# Side-chain substitutions in a nanobody against a Campylobacterales ACT domain-containing protein

## The starting interface

The starting design is a 126-residue nanobody (VHH) modelled against an ACT domain-containing protein from Campylobacterales. All structures and effects on binding described here are computed, and none has been measured.

Target sequence: PKGRMILFKNTDVPGVIGDVGQILARHHVNIADFRLGRDKSGLALAVIIVDNDVSDIVLRELDALEASIFVKYVIL

Starting nanobody: DVQLVESGGGLVQAGGSLRVSCAASGRIPSNYAVGWFRQAPGKEREFVAAILWFNGGAYYADSVKGRFTISRDSAKNTVYLQMNSLKPEDTAVYYCAAFKLNEYFNVYSESQYTYWGQGTQVTVSS

Here is the predicted structure of the unmutated complex.
Amino acid sequence: PKGRMILFKNTDVPGVIGDVGQILARHHVNIADFRLGRDKSGLALAVIIVDNDVSDIVLRELDALEASIFVKYVIL
Amino acid sequence: DVQLVESGGGLVQAGGSLRVSCAASGRIPSNYAVGWFRQAPGKEREFVAAILWFNGGAYYADSVKGRFTISRDSAKNTVYLQMNSLKPEDTAVYYCAAFKLNEYFNVYSESQYTYWGQGTQVTVSS
Repeated sequence: PKGRMILFKNTDVPGVIGDVGQILARHHVNIADFRLGRDKSGLALAVIIVDNDVSDIVLRELDALEASIFVKYVIL
Repeated sequence: DVQLVESGGGLVQAGGSLRVSCAASGRIPSNYAVGWFRQAPGKEREFVAAILWFNGGAYYADSVKGRFTISRDSAKNTVYLQMNSLKPEDTAVYYCAAFKLNEYFNVYSESQYTYWGQGTQVTVSS
């Protein structure tokens, strides 16, 4: 993966992906690619490639979701 | 924000069974773990079992594997510990505890648990 990405570790309960989409849309962040994997504990890791820069407020809103384990923003 | 109340402790003969419960004051979020610890007189508090709220994944101390079962009822916001084949060394105050999962969570680590109940006494007579 290259560019701007959000790493979102979460419990993948129903509605989580919709919540992510709504948060990103409200802040005008466009998703270029979305990949999801699972760890040994059954937790999901979403790797979200975005076309726009991501502000701290977006990261805080994602981390405030009840499903959130952690949110990281990485620029490669 | 989570208040935990244990119940179901009591006196039981060795070889017997007992179920203890832990009721949360409100809805437990999916990113939490709930566990049981126990402390016998004069000993350090030790991990017994834990459950991940979102999927019911269970973890046990070696000393209780095969004898104890942790489970949860999502609708009632309650965690259960079914204790079978009880031994006198299982005698202790059993504490319910919970914490919000993070990147480096370890359900076995007492220091990660931020919410604690007041405990329920389990006594196993010989």

Residues are numbered sequentially along each chain, not by an antibody numbering scheme.

All three of the nanobody's complementarity-determining regions (CDRs) meet the target. In CDR1, Arg27 forms a salt bridge with target Glu66, and Pro29 rests against the same residue. Ser30 hydrogen bonds to target Thr11, while Asn31 hydrogen bonds to the backbone of target Glu66 and Ser68. In CDR2, Phe54 covers target Thr11, Gly42 and Leu43, and Asn55 hydrogen bonds to the backbone of target Ser41.

CDR3 lies over strand residues of the target, with Leu101 against Ile69 and Phe105 against Leu43. Its Glu103 rests on target Phe70 and forms a salt bridge with target Lys72.

Each variant is made from, and compared with, the best design up to that point, called the baseline.

## CDR2 and CDR3 over the target's strands

With Phe54→Tyr in CDR2, predicted affinity falls. The ring still covers target Thr11, Gly42 and Leu43, and the tyrosine adds a hydrogen bond to the backbone of target Ser41. Binder Ser30 also gains one to the backbone of target Glu66. These contacts alone do not explain the loss, but a hydroxyl in this partly nonpolar patch may cost more in shed water than its bond repays. Phe54 is retained.

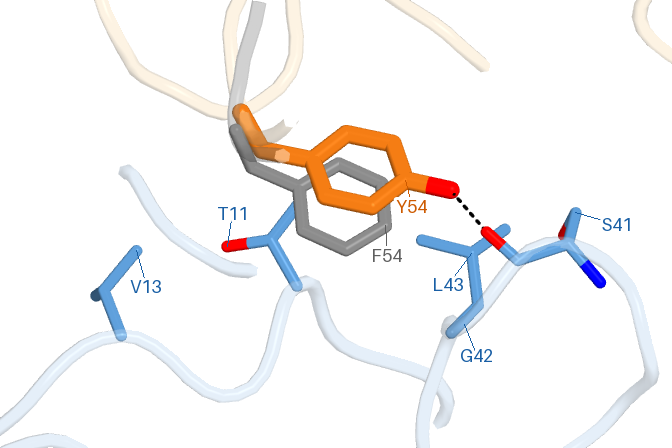
Phe54→Tyr beside target Thr11, Val13, Ser41, Gly42 and Leu43, with the old side chain in gray, the new one in orange and target residues in blue. Each close-up shows one of several predicted models, with close polar atoms joined by dashes; the text follows the consensus of the predictions, so the two can differ.

Tyr104→Phe in CDR3 is predicted to be neutral. Neither ring makes lasting contact with the target, so removing the hydroxyl appears to take nothing from the interface. The baseline keeps Tyr104.

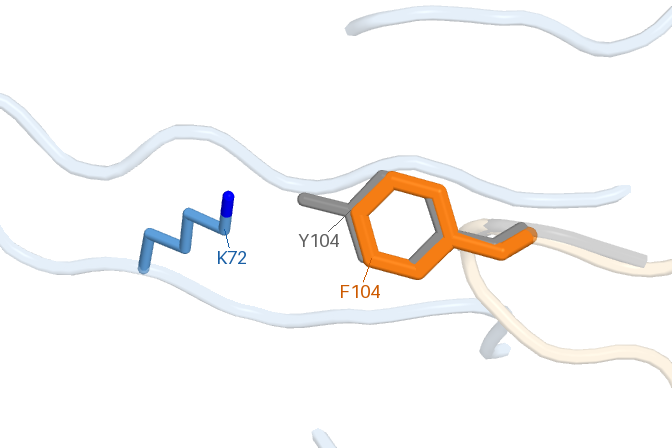
Tyr104→Phe, shown with target Lys72.

At the adjacent CDR3 position, Glu103→His is disfavored by the calculation. Histidine lies against target Phe70 as glutamate does, but the salt bridge to target Lys72 disappears. A mostly uncharged imidazole is a poor substitute for a carboxylate opposite a lysine, which probably accounts for the loss. Glu103 stays.

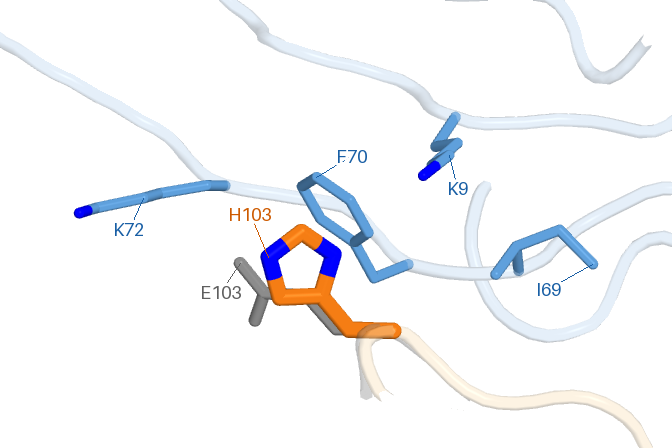
Glu103→His near target Lys9, Ile69, Phe70 and Lys72.

## Around target Ser41 and Ile69

Predicted binding is essentially unchanged by Leu52→Phe in CDR2. Leucine only grazes target Ser41, whereas the larger ring settles against it. Closer contact with this small polar residue seems insufficient by itself to matter, and the substitution is not carried forward.

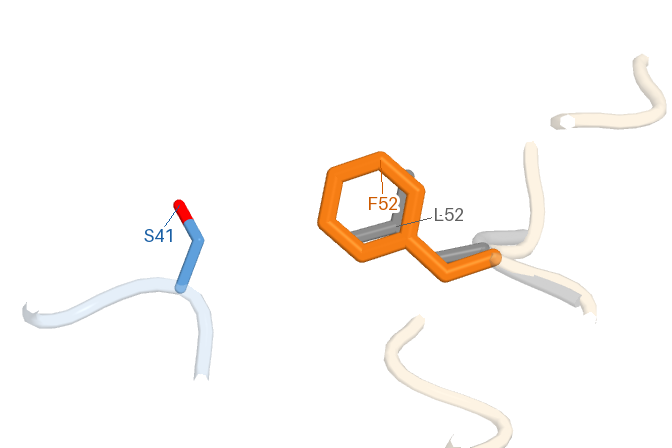
Leu52→Phe next to target Ser41.

Gly57→Phe, also in CDR2, gives a predicted gain. Glycine has no side chain and no persistent contact with the target, while the new ring lies against target Lys40 and Ser41. Elsewhere, binder Phe54 extends its contact to target Val13, and binder Ser30 gains a backbone hydrogen bond to target Glu66. The ring plausibly helps by covering an unused part of the target loop, and it may also seat the neighboring residues more closely. This variant becomes the baseline.

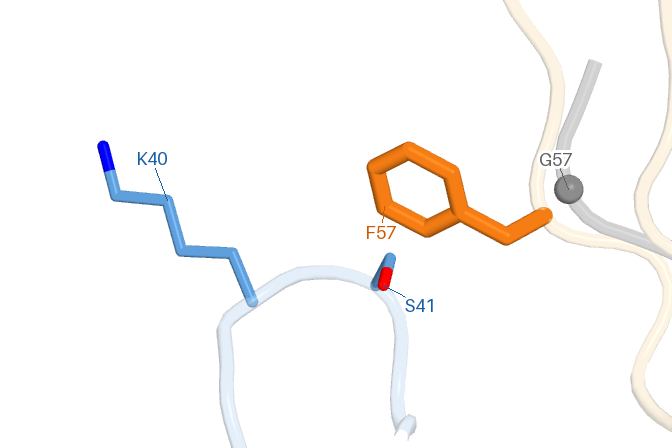
Gly57→Phe alongside target Lys40 and Ser41.

For Leu101→Tyr in CDR3, predicted affinity falls sharply. Leucine contacts target Ile69, and tyrosine keeps that contact while reaching target Thr11 and Leu43. Binder Ser30 also gains a hydrogen bond to target Glu66, and binder Glu103 lies more closely against target Lys72. The added contacts offer no explanation for so large a loss. One possibility is that a long, rigid ring with a polar tip crowds a nonpolar space that suits a branched aliphatic side chain. Leu101 is kept.

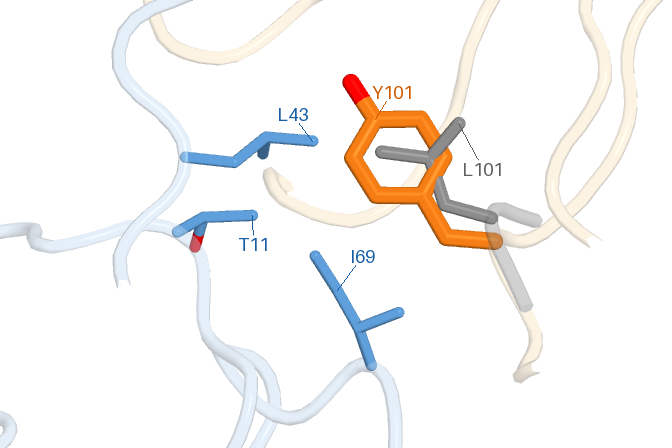
Leu101→Tyr among target Thr11, Leu43 and Ile69.

Asn55→Ile in CDR2 is predicted to be strongly deleterious. The asparagine hydrogen bonds to the backbone of target Ser41, an interaction that the isoleucine side chain cannot make. The variant cannot be placed reliably on the target, so its contacts are unknown. Loss of the bond is a likely cause, although a β-branched residue might also distort this glycine-containing stretch of CDR2. Asn55 remains.

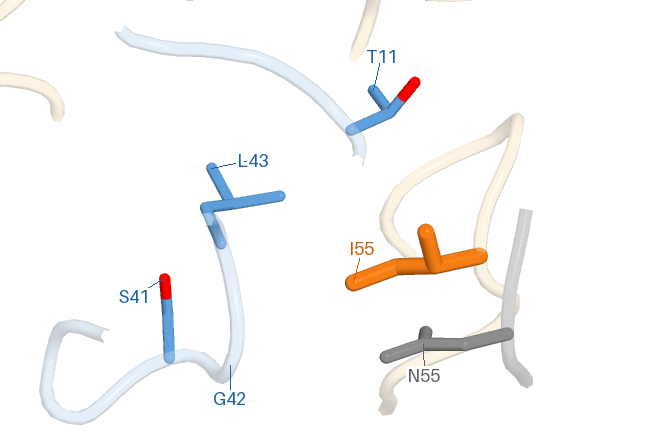
Asn55→Ile, shown with target Thr11, Ser41, Gly42 and Leu43.

## CDR1 and CDR2 at the Glu66 and Ser41 loops

Predicted binding is reduced by Asn31→Gln in CDR1. Asparagine hydrogen bonds to the backbone of both target Glu66 and Ser68. Glutamine keeps the Glu66 bond and lies against that residue, but no longer bonds to Ser68. Since the amide group is the same, the extra methylene probably moves it out of register with the target loop. The baseline retains Asn31.

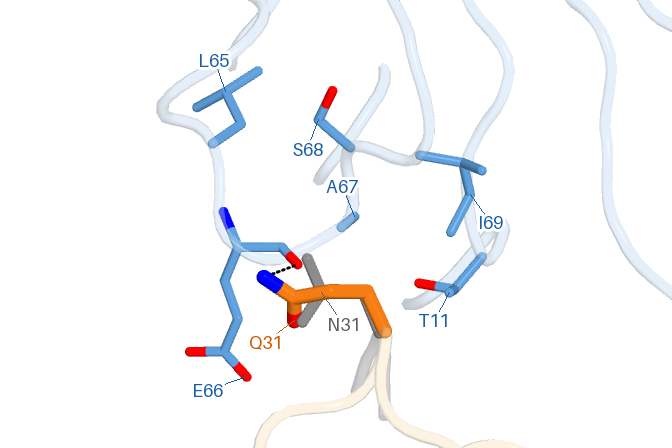
Asn31→Gln near target Thr11 and the stretch from Leu65 to Ile69.

Leu52→Tyr in CDR2 is favored by the calculation. In this baseline, leucine only brushes target Ser41 and Leu43, and tyrosine makes full contact with both. Binder Phe57 loses its contact with target Lys40 but stays against Ser41.

Coverage of Leu43, which the neutral Phe52 variant lacks, may be the source of the gain. The hydroxyl cannot be credited with confidence, because no hydrogen bond to the target is seen and phenylalanine was tested with Gly57 rather than Phe57. Tyr52 joins Phe57 in the new baseline.

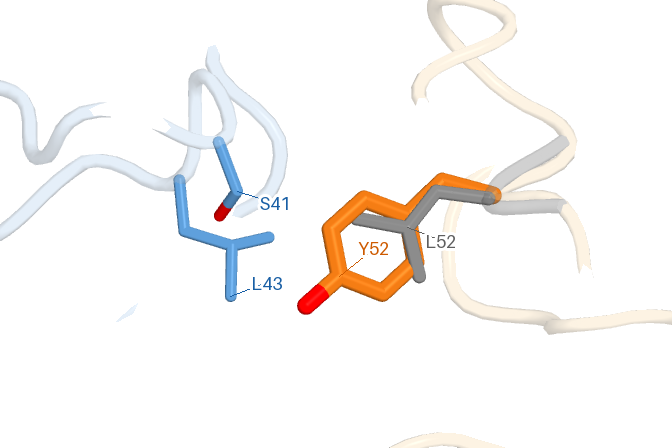
Leu52→Tyr beside target Ser41 and Leu43.

## The rim of the interface

Ala58→Pro in CDR2 leaves predicted affinity about where it is. Neither residue engages the target. Proline restricts the backbone, but the restriction has no evident benefit or cost here, and Ala58 is kept.

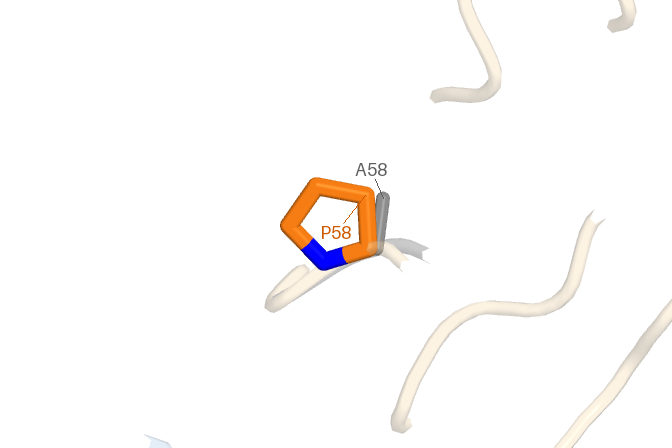
Ala58→Pro, with no target residue close enough to be drawn.

The calculation is similarly indifferent to Ser109→Arg in CDR3. Serine is out of contact with the target, and even the long arginine side chain finds no stable partner there. The added charge presumably stays in solvent. The baseline continues with Ser109.

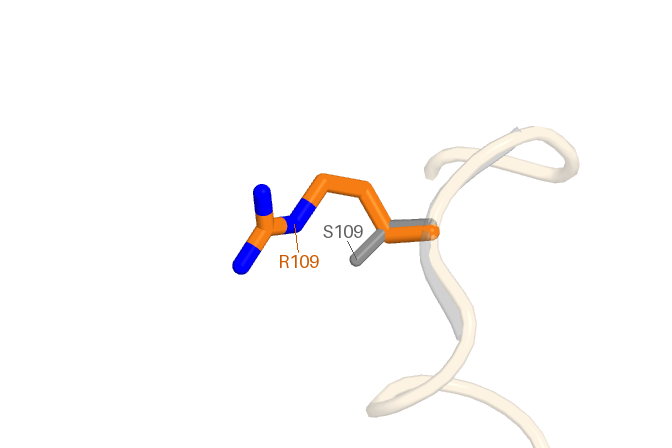
Ser109→Arg, with no target residue near enough to appear.

Phe57→Tyr in CDR2 brings neither a predicted gain nor a predicted loss. Both rings lie against target Ser41, and the hydroxyl adds no bond to the target. It may simply remain exposed to water, in contrast to the hydroxyl at position 54. Phe57 is retained.

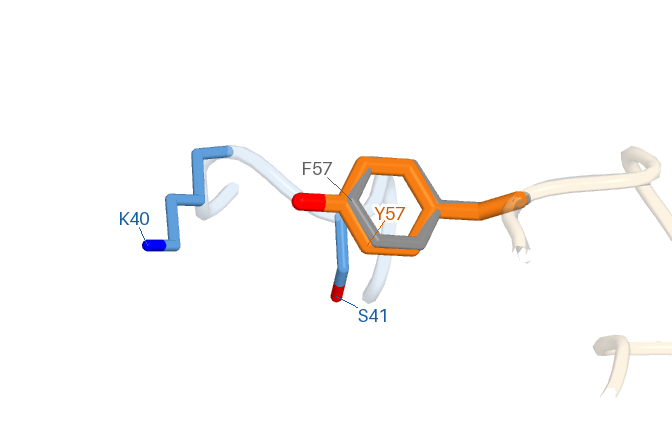
Phe57→Tyr alongside target Lys40 and Ser41.

## The Glu66–Ile69 segment and the CDR2 face

A large predicted loss follows from Asn31→Leu in CDR1. Leucine resembles asparagine in size and branching, but its side chain cannot hydrogen bond to the backbone of target Glu66 or Ser68. The modelled complex is too uncertain for new contacts to be assigned. Together with the glutamine variant, this suggests that the position needs both a polar group and the right reach. Asn31 stays.

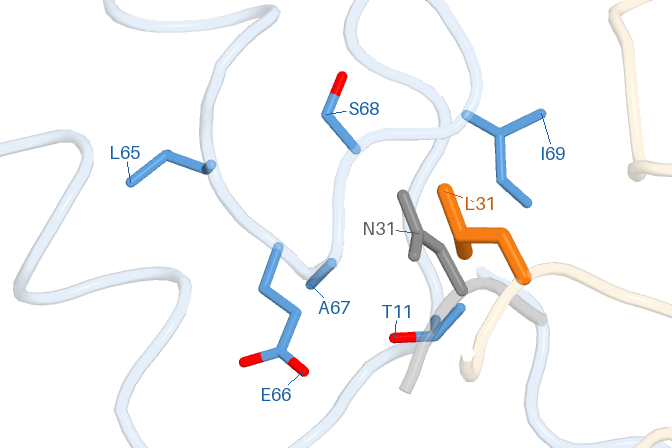
Asn31→Leu, shown with target Thr11 and the stretch from Leu65 to Ile69.

Asn102→Met in CDR3 is predicted to be neutral. Both side chains make only glancing contact with target Ile69, so the more hydrophobic methionine apparently has little opportunity to bury itself. It is not adopted.

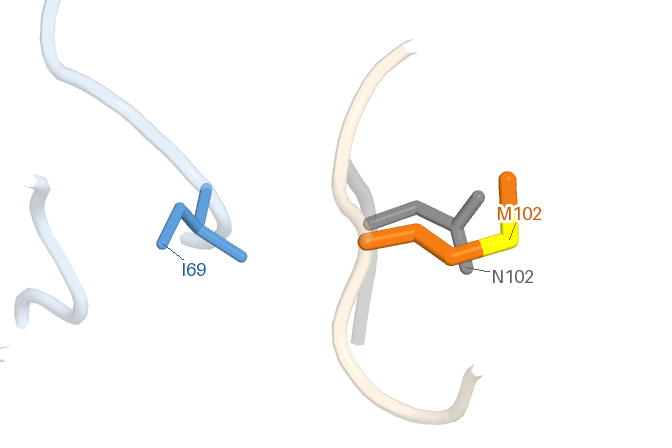
Asn102→Met near target Ile69.

Predicted affinity falls with Phe54→Asn in CDR2. Phenylalanine spans target Thr11, Val13, Gly42 and Leu43. The smaller asparagine contacts only Thr11 and hydrogen bonds to its backbone. As with tyrosine at this position, a new hydrogen bond comes with a predicted loss, which suggests that the patch is better served by a broad, wholly nonpolar side chain. Phe54 is kept.

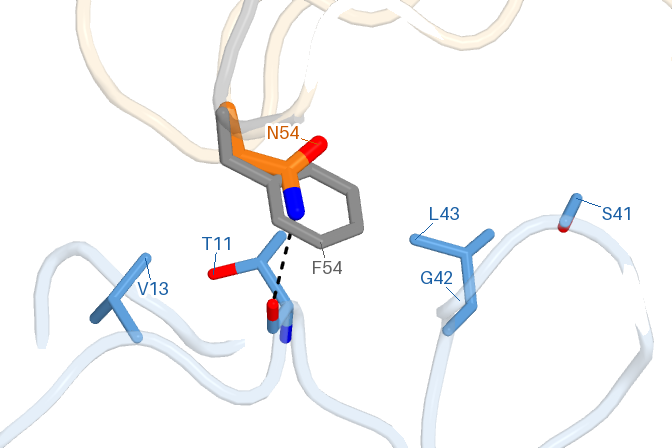
Phe54→Asn among target Thr11, Val13, Ser41, Gly42 and Leu43.

Phe57→Asp in CDR2 is strongly disfavored by the calculation. Aspartate scarcely reaches target Ser41 and forms no salt bridge with nearby target Lys40. The effect spreads through the binder: Tyr52 loses contact with target Leu43, Phe54 loses target Val13, and Ser30 loses its backbone hydrogen bond to target Glu66. The Val13 and Glu66 contacts are those that appear with Gly57→Phe, so a ring at position 57 probably supports the fit of the wider interface. The baseline is unchanged.

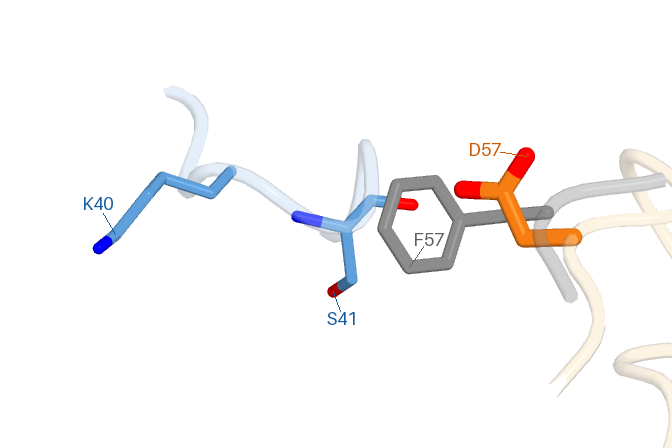
Phe57→Asp next to target Lys40 and Ser41.

## The resulting design and what the target wants

The best design carries Leu52→Tyr/Gly57→Phe, both in CDR2. Its predicted binding is greatly improved over the start, and its interface is modelled with moderate confidence.

Final nanobody: DVQLVESGGGLVQAGGSLRVSCAASGRIPSNYAVGWFRQAPGKEREFVAAIYWFNGFAYYADSVKGRFTISRDSAKNTVYLQMNSLKPEDTAVYYCAAFKLNEYFNVYSESQYTYWGQGTQVTVSS

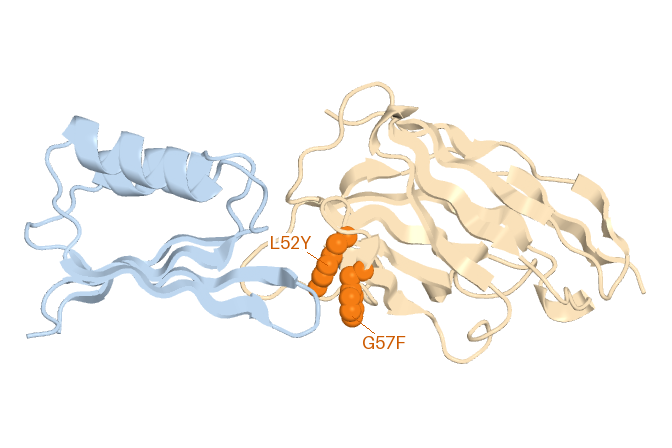
The whole final complex, with the target in pale blue, the nanobody in pale orange and the side chains that differ from the start, Tyr52 and Phe57, as orange spheres.

The predictions favor an aromatic CDR2 face around the target's Ser41–Leu43 segment. This means tyrosine at binder position 52 against Ser41 and Leu43, phenylalanine at 54 over Thr11, Val13, Gly42 and Leu43, and either ring at 57 against Ser41. In CDR3, they favor the compact, nonpolar Leu101 against target Ile69.

Where the target offers polar partners, the predictions favor closely matched side chains. Binder Asn31 suits the backbone of target Glu66 and Ser68, Asn55 suits the backbone of target Ser41, and acidic Glu103 suits target Lys72. Binder Arg27, Pro29, Ser30 and Phe105 also contact the target but are not varied, so their requirements remain untested. The substitutions at 58, 102, 104 and 109, which make little or no contact, are predicted to be neutral.

The calculation most strongly disfavors aliphatic replacements for Asn31 and Asn55, tyrosine at 101 and aspartate at 57. It also argues against lengthening the amide at 31, adding polar groups at 54 and removing the charge at 103. On this target, an extra contact or hydrogen bond is not in itself a sign of better predicted binding.